# Tuning an antibody against ribosomal protein L30e

The target is archaeal 50S ribosomal protein L30e: MVDVGRVLKTTLRDGKVVIGLKKVRNAINEGSAKMVVIARNCPQREKLQKAISDKGVSCYEYPGTGVDLGYICGKPFSISTFAVIDAGGTDILKLAKKKII

The starting antibody Fv, with heavy (HC) and light (LC) chains each numbered sequentially: VH: QVQLVQSGAEVKKPGASVKVSCKASGYNLTELQNNWMRQAPGQGLEWMGWILLEVNSIKYADKFQGRVTFTLDTSISTAYMELSRLRSDDTAVYYCARESIDNYALKYWGQGTLVTVSS VL: DVVMTQSPLSLPVTLGQPASISCRSSQSLLHPDLDTLLHWYLQKPGQSPQLLIYKISDRFSGVPDRFSGSGSGTDFTLKISRVEAEDVGVYYCMQLQYRPYTFGQGTKLEIK

All structures and outcomes here are computed predictions, and none has been tested by experiment.

## Step 1: LC H31->N/L37->E

LC H31->N/L37->E is predicted to be strongly deleterious. In the starting design, our first parent, LC L37 rests against target N41 and LC H31 grazes target S78. The variant has no reliable placement on the target, and the effects of the two changes cannot be separated.

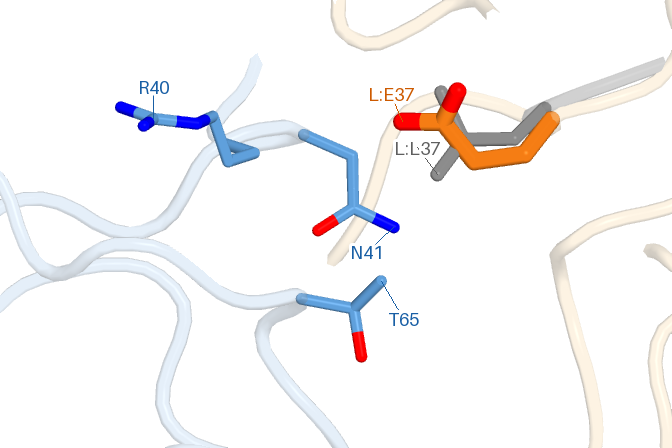
LC L37->E laid onto the parent's pose, with the old side chain gray, the new one orange, and target R40, N41 and T65 blue. Each close-up shows one of several predicted models, with close polar atoms joined by dashes; some don't hold up in repeat predictions, and the text doesn't count them.

## Step 2: LC L34->E

By the score, LC L34->E is far inferior to the parent. The leucine nestles against target N41, G66 and S80, whereas the glutamate variant finds no dependable binding mode. A charge is probably costly in such a snug spot.

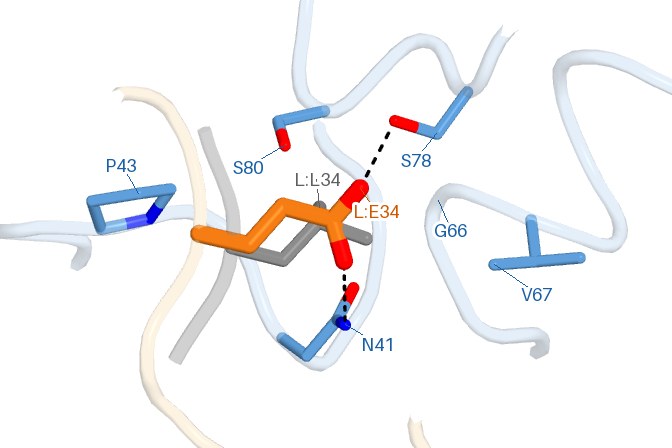
LC L34->E beside target N41, G66 and S80.

## Step 3: LC H31->L/L34->Y

The pair LC H31->L/L34->Y is computed to be highly unfavorable. It removes a polar group near target S78 and puts a larger ring where leucine meets target N41, G66 and S80. Crowding is plausible, but the variant's pose is uncertain and either change could be responsible.

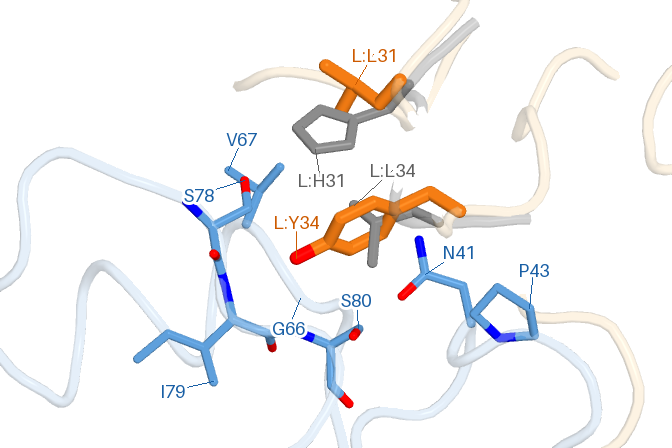
LC H31->L/L34->Y with target N41, G66, S78 and S80.

## Step 4: HC N56->G

HC N56->G is predicted to be markedly deleterious. The asparagine only brushes target D3, and glycine makes no lasting contact, but nearby HC E54 also loses its packing against target Y60. Glycine's flexibility may loosen the CDR-H2 loop.

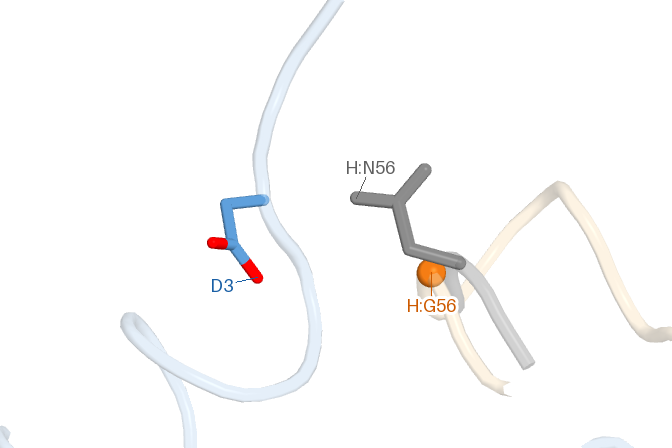
HC N56->G near target D3.

## Step 5: LC L37->K

LC L37->K is computed to be favorable and becomes the new parent. Where leucine leans on target N41, the longer lysine donates a hydrogen bond to target T65, and the antibody shifts.

HC Q33 trades its hydrogen bond to the target P63 backbone for one to target D68, and HC W50 settles against target D68 and Y71. HC E54 gives up its bond and packing with target Y60. The benefit may come from this whole rearrangement as much as from the lysine's own bond.

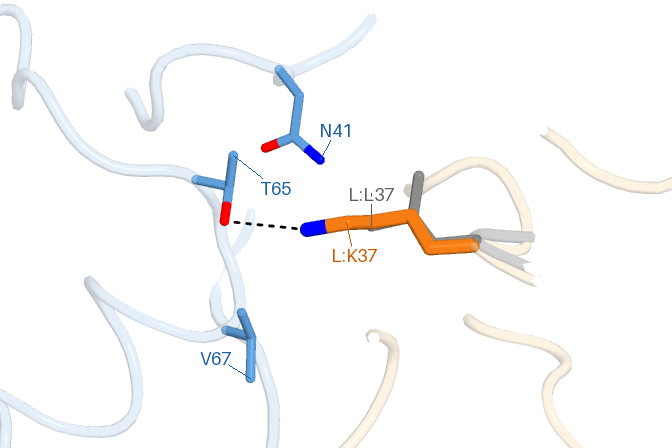
LC L37->K with target N41, T65 and V67, the old binder laid onto the new pose.

## Step 6: HC I101->P

HC I101->P is predicted to be neutral, so the parent stays. In the shifted pose the isoleucine only skims target R40, and proline has no persistent contact. There seems to be little to lose here.

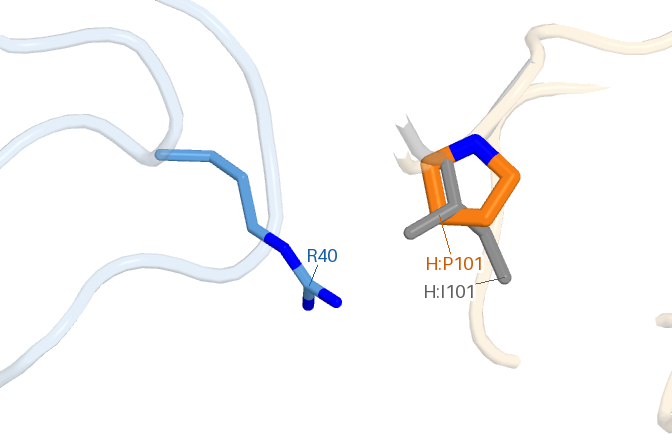
HC I101->P near target R40.

## Step 7: LC Y101->H

With LC Y101->H, the design is far inferior by the score. The tyrosine lies against target V67, while the histidine variant cannot be placed with confidence. A smaller, more polar ring likely covers this hydrophobic side chain less well.

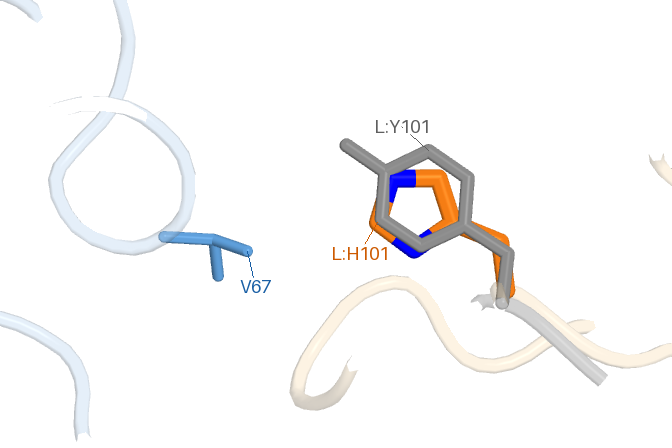
LC Y101->H next to target V67.

## Step 8: LC R99->L

LC R99->L is predicted to be beneficial and is carried forward. The arginine lies along target Y71 and hydrogen-bonds to the target K75 backbone. Leucine forfeits that bond but touches both V67 and Y71 on the target helix, suggesting that this patch prefers a compact nonpolar partner.

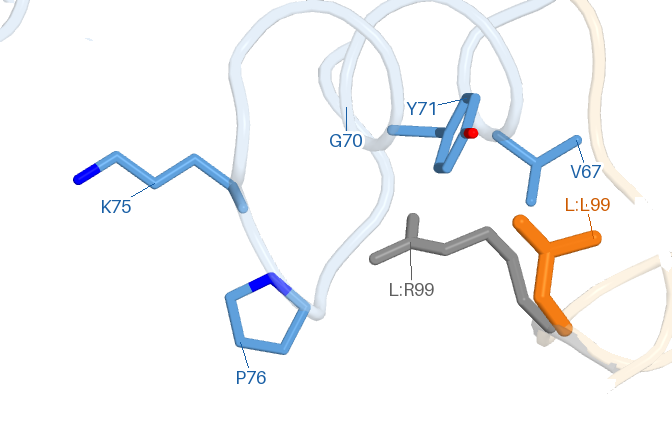
LC R99->L with target V67, Y71 and K75.

## Step 9: HC I101->P/K107->D

HC I101->P/K107->D is superior by the score, and both changes join the parent. The proline just reaches target R40, where the isoleucine has no stable contact, and neither residue at HC 107 engages the target. These contacts do not explain the gain. Proline's neutral result in step 6 hints at a role for the aspartate or the combination, but that step used a different parent.

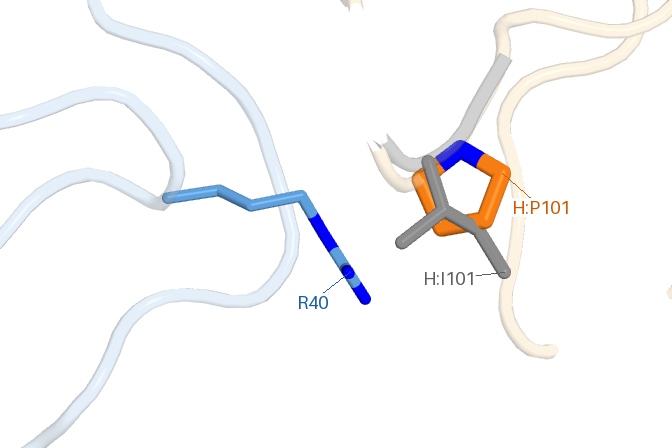
HC I101->P beside target R40.

## Step 10: HC L52->V

HC L52->V is computed to be very unfavorable. The leucine sits against the ring of target P63, and with valine no trustworthy pose emerges. Valine is also hydrophobic, but it is shorter and branches closer to the backbone, so it may fit this surface poorly.

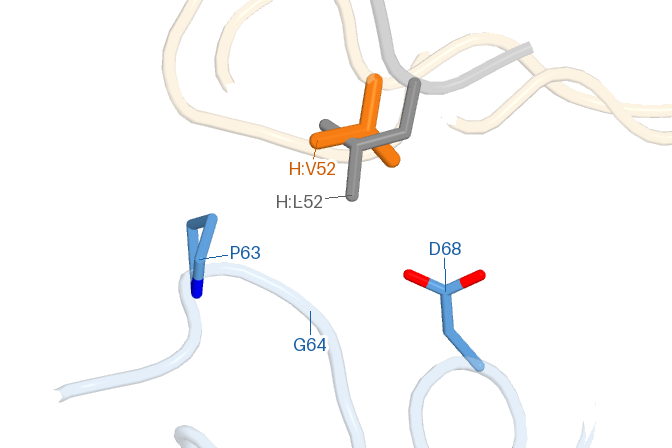
HC L52->V with target P63, G64 and D68.

## Step 11: HC Q33->E/P101->E

Together, HC Q33->E/P101->E are predicted to be severely deleterious. In the parent, HC Q33 hydrogen-bonds to target D68 and HC P101 lightly touches target R40; the variant's placement is unresolved. A charged glutamate at HC 33 cannot donate that bond and could repel the aspartate, though the second change may also contribute.

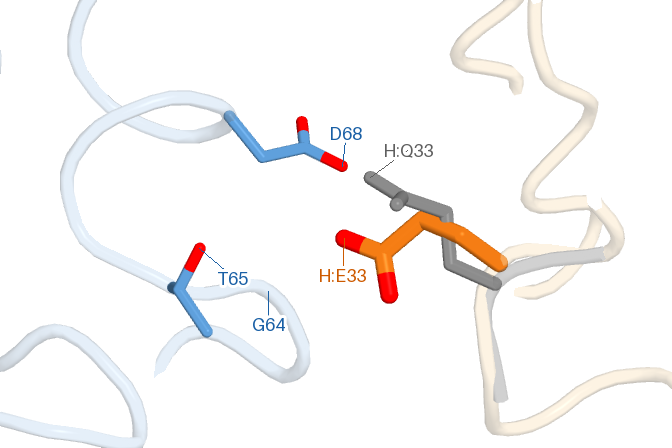
HC Q33->E laid onto the parent's pose, with target G64, T65 and D68.

## Step 12: HC L52->Y/I58->M

The score rates HC L52->Y/I58->M as far inferior. The tyrosine leaves target P63 to lie against G64, T65 and D68, hydrogen-bonding to target R40 and the T65 backbone. HC 58 keeps its backbone bond to target Y71.

The pose shifts and new bonds form, but HC Q33 and W50 both lose target D68, and HC E54 loses target P63. Tyrosine's bulk may push the antibody out of a better arrangement, although neither change is tested alone.

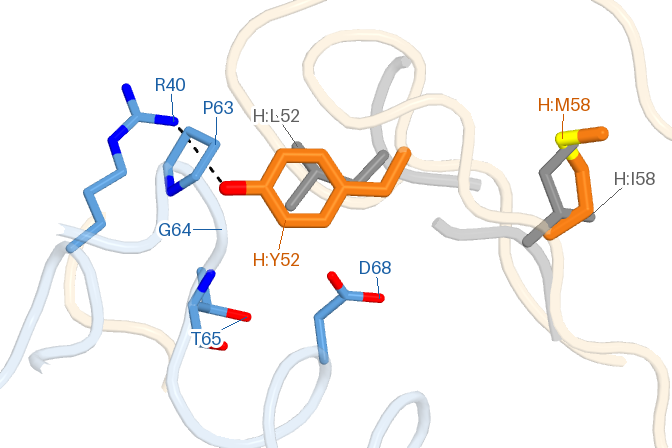
HC L52->Y/I58->M with target R40, P63, T65 and D68, the old binder laid onto the new pose.

## Step 13: LC L34->W

LC L34->W is computed to be strongly unfavorable. Tryptophan keeps leucine's contacts with target N41 and S80, adds P43, G66, S78 and I79, and bonds to the N41 backbone. Elsewhere, HC Q33 loses target D68, HC L52 loses target P63, and LC K37 loses target T65. Accommodating the big ring apparently costs more across the interface than it gains locally.

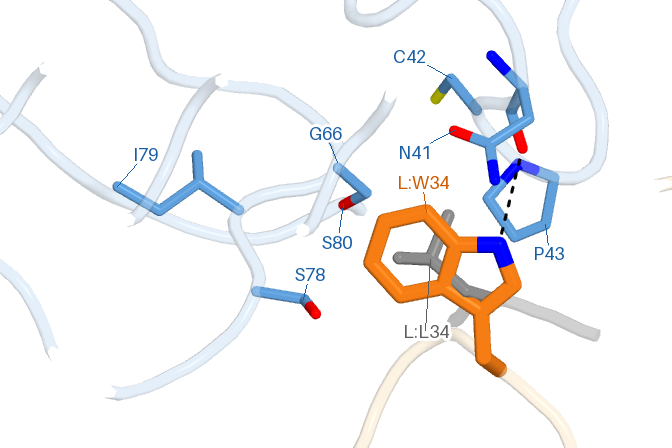
LC L34->W among target N41, P43, G66, S78, I79 and S80.

## Step 14: LC L34->E

On the current parent, LC L34->E is predicted to be deleterious, by a smaller margin than in step 2. Glutamate stays against target S80 and bonds to target S78, while LC D33 picks up target P43. However, the packing against target N41 disappears, as does the bond from LC K37 to target T65. Those losses seem to outweigh the gains.

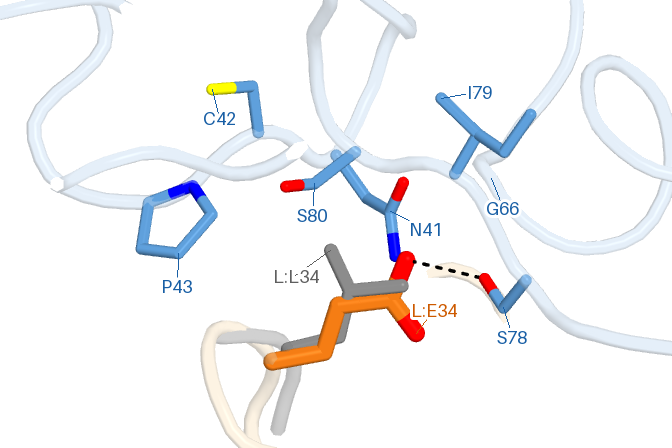
LC L34->E with target N41, P43, S78 and S80.

## Step 15: HC L32->W/Q33->K

HC L32->W/Q33->K is far inferior by the score. It replaces a marginal contact with target R40 at HC 32 and the hydrogen bond to target D68 at HC 33, leaving no convincing pose. Lysine could in principle pair with the aspartate, so its geometry may be unsuitable, or the tryptophan may disturb the loop.

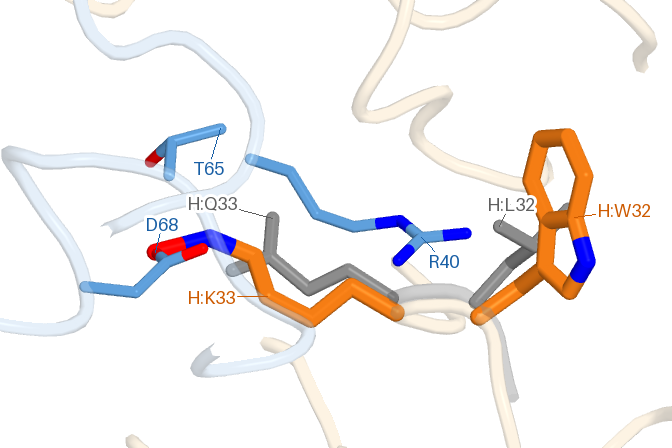
HC L32->W/Q33->K near target R40, T65 and D68.

## What the target wants

The best design comes from step 9 and carries LC L37->K/R99->L and HC I101->P/K107->D. It is far superior to the start by the score, and its interface is confidently predicted.

Its sequence: VH: QVQLVQSGAEVKKPGASVKVSCKASGYNLTELQNNWMRQAPGQGLEWMGWILLEVNSIKYADKFQGRVTFTLDTSISTAYMELSRLRSDDTAVYYCARESPDNYALDYWGQGTLVTVSS VL: DVVMTQSPLSLPVTLGQPASISCRSSQSLLHPDLDTKLHWYLQKPGQSPQLLIYKISDRFSGVPDRFSGSGSGTDFTLKISRVEAEDVGVYYCMQLQYLPYTFGQGTKLEIK

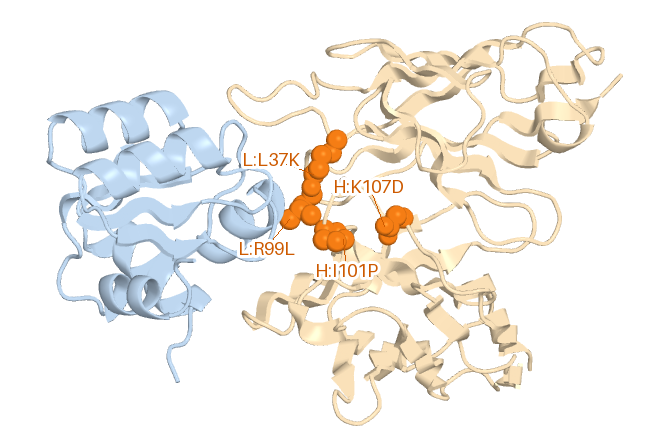
The final complex, with the target pale blue, the binder pale orange, and side chains that differ from the start as orange spheres.

The predictions favor nonpolar cover for target V67 and Y71. LC L99 touches both, LC Y101 meets the valine, and HC W50 and K59 lie against the tyrosine. Beside this patch they favor hydrogen-bond donors: HC Q33 and S57 for target D68, and LC K37 for target T65.

On the target's loops, they favor medium-sized hydrophobic side chains, with HC L52 against target P63 and LC L34 against target N41 and S80. Polar LC H31 and D33 add hydrogen bonds around target S78, S80 and L21.

They disfavor tryptophan or glutamate at LC 34, valine at HC 52, histidine at LC 101 and glycine at HC 56. Charged residues at HC 33, glutamate at LC 37 and tyrosine at HC 52 or LC 34 also look risky, though these appear only in paired changes. Above all, extra local contacts are not predicted to help when they come at the cost of the existing ones with target P63, T65 and D68.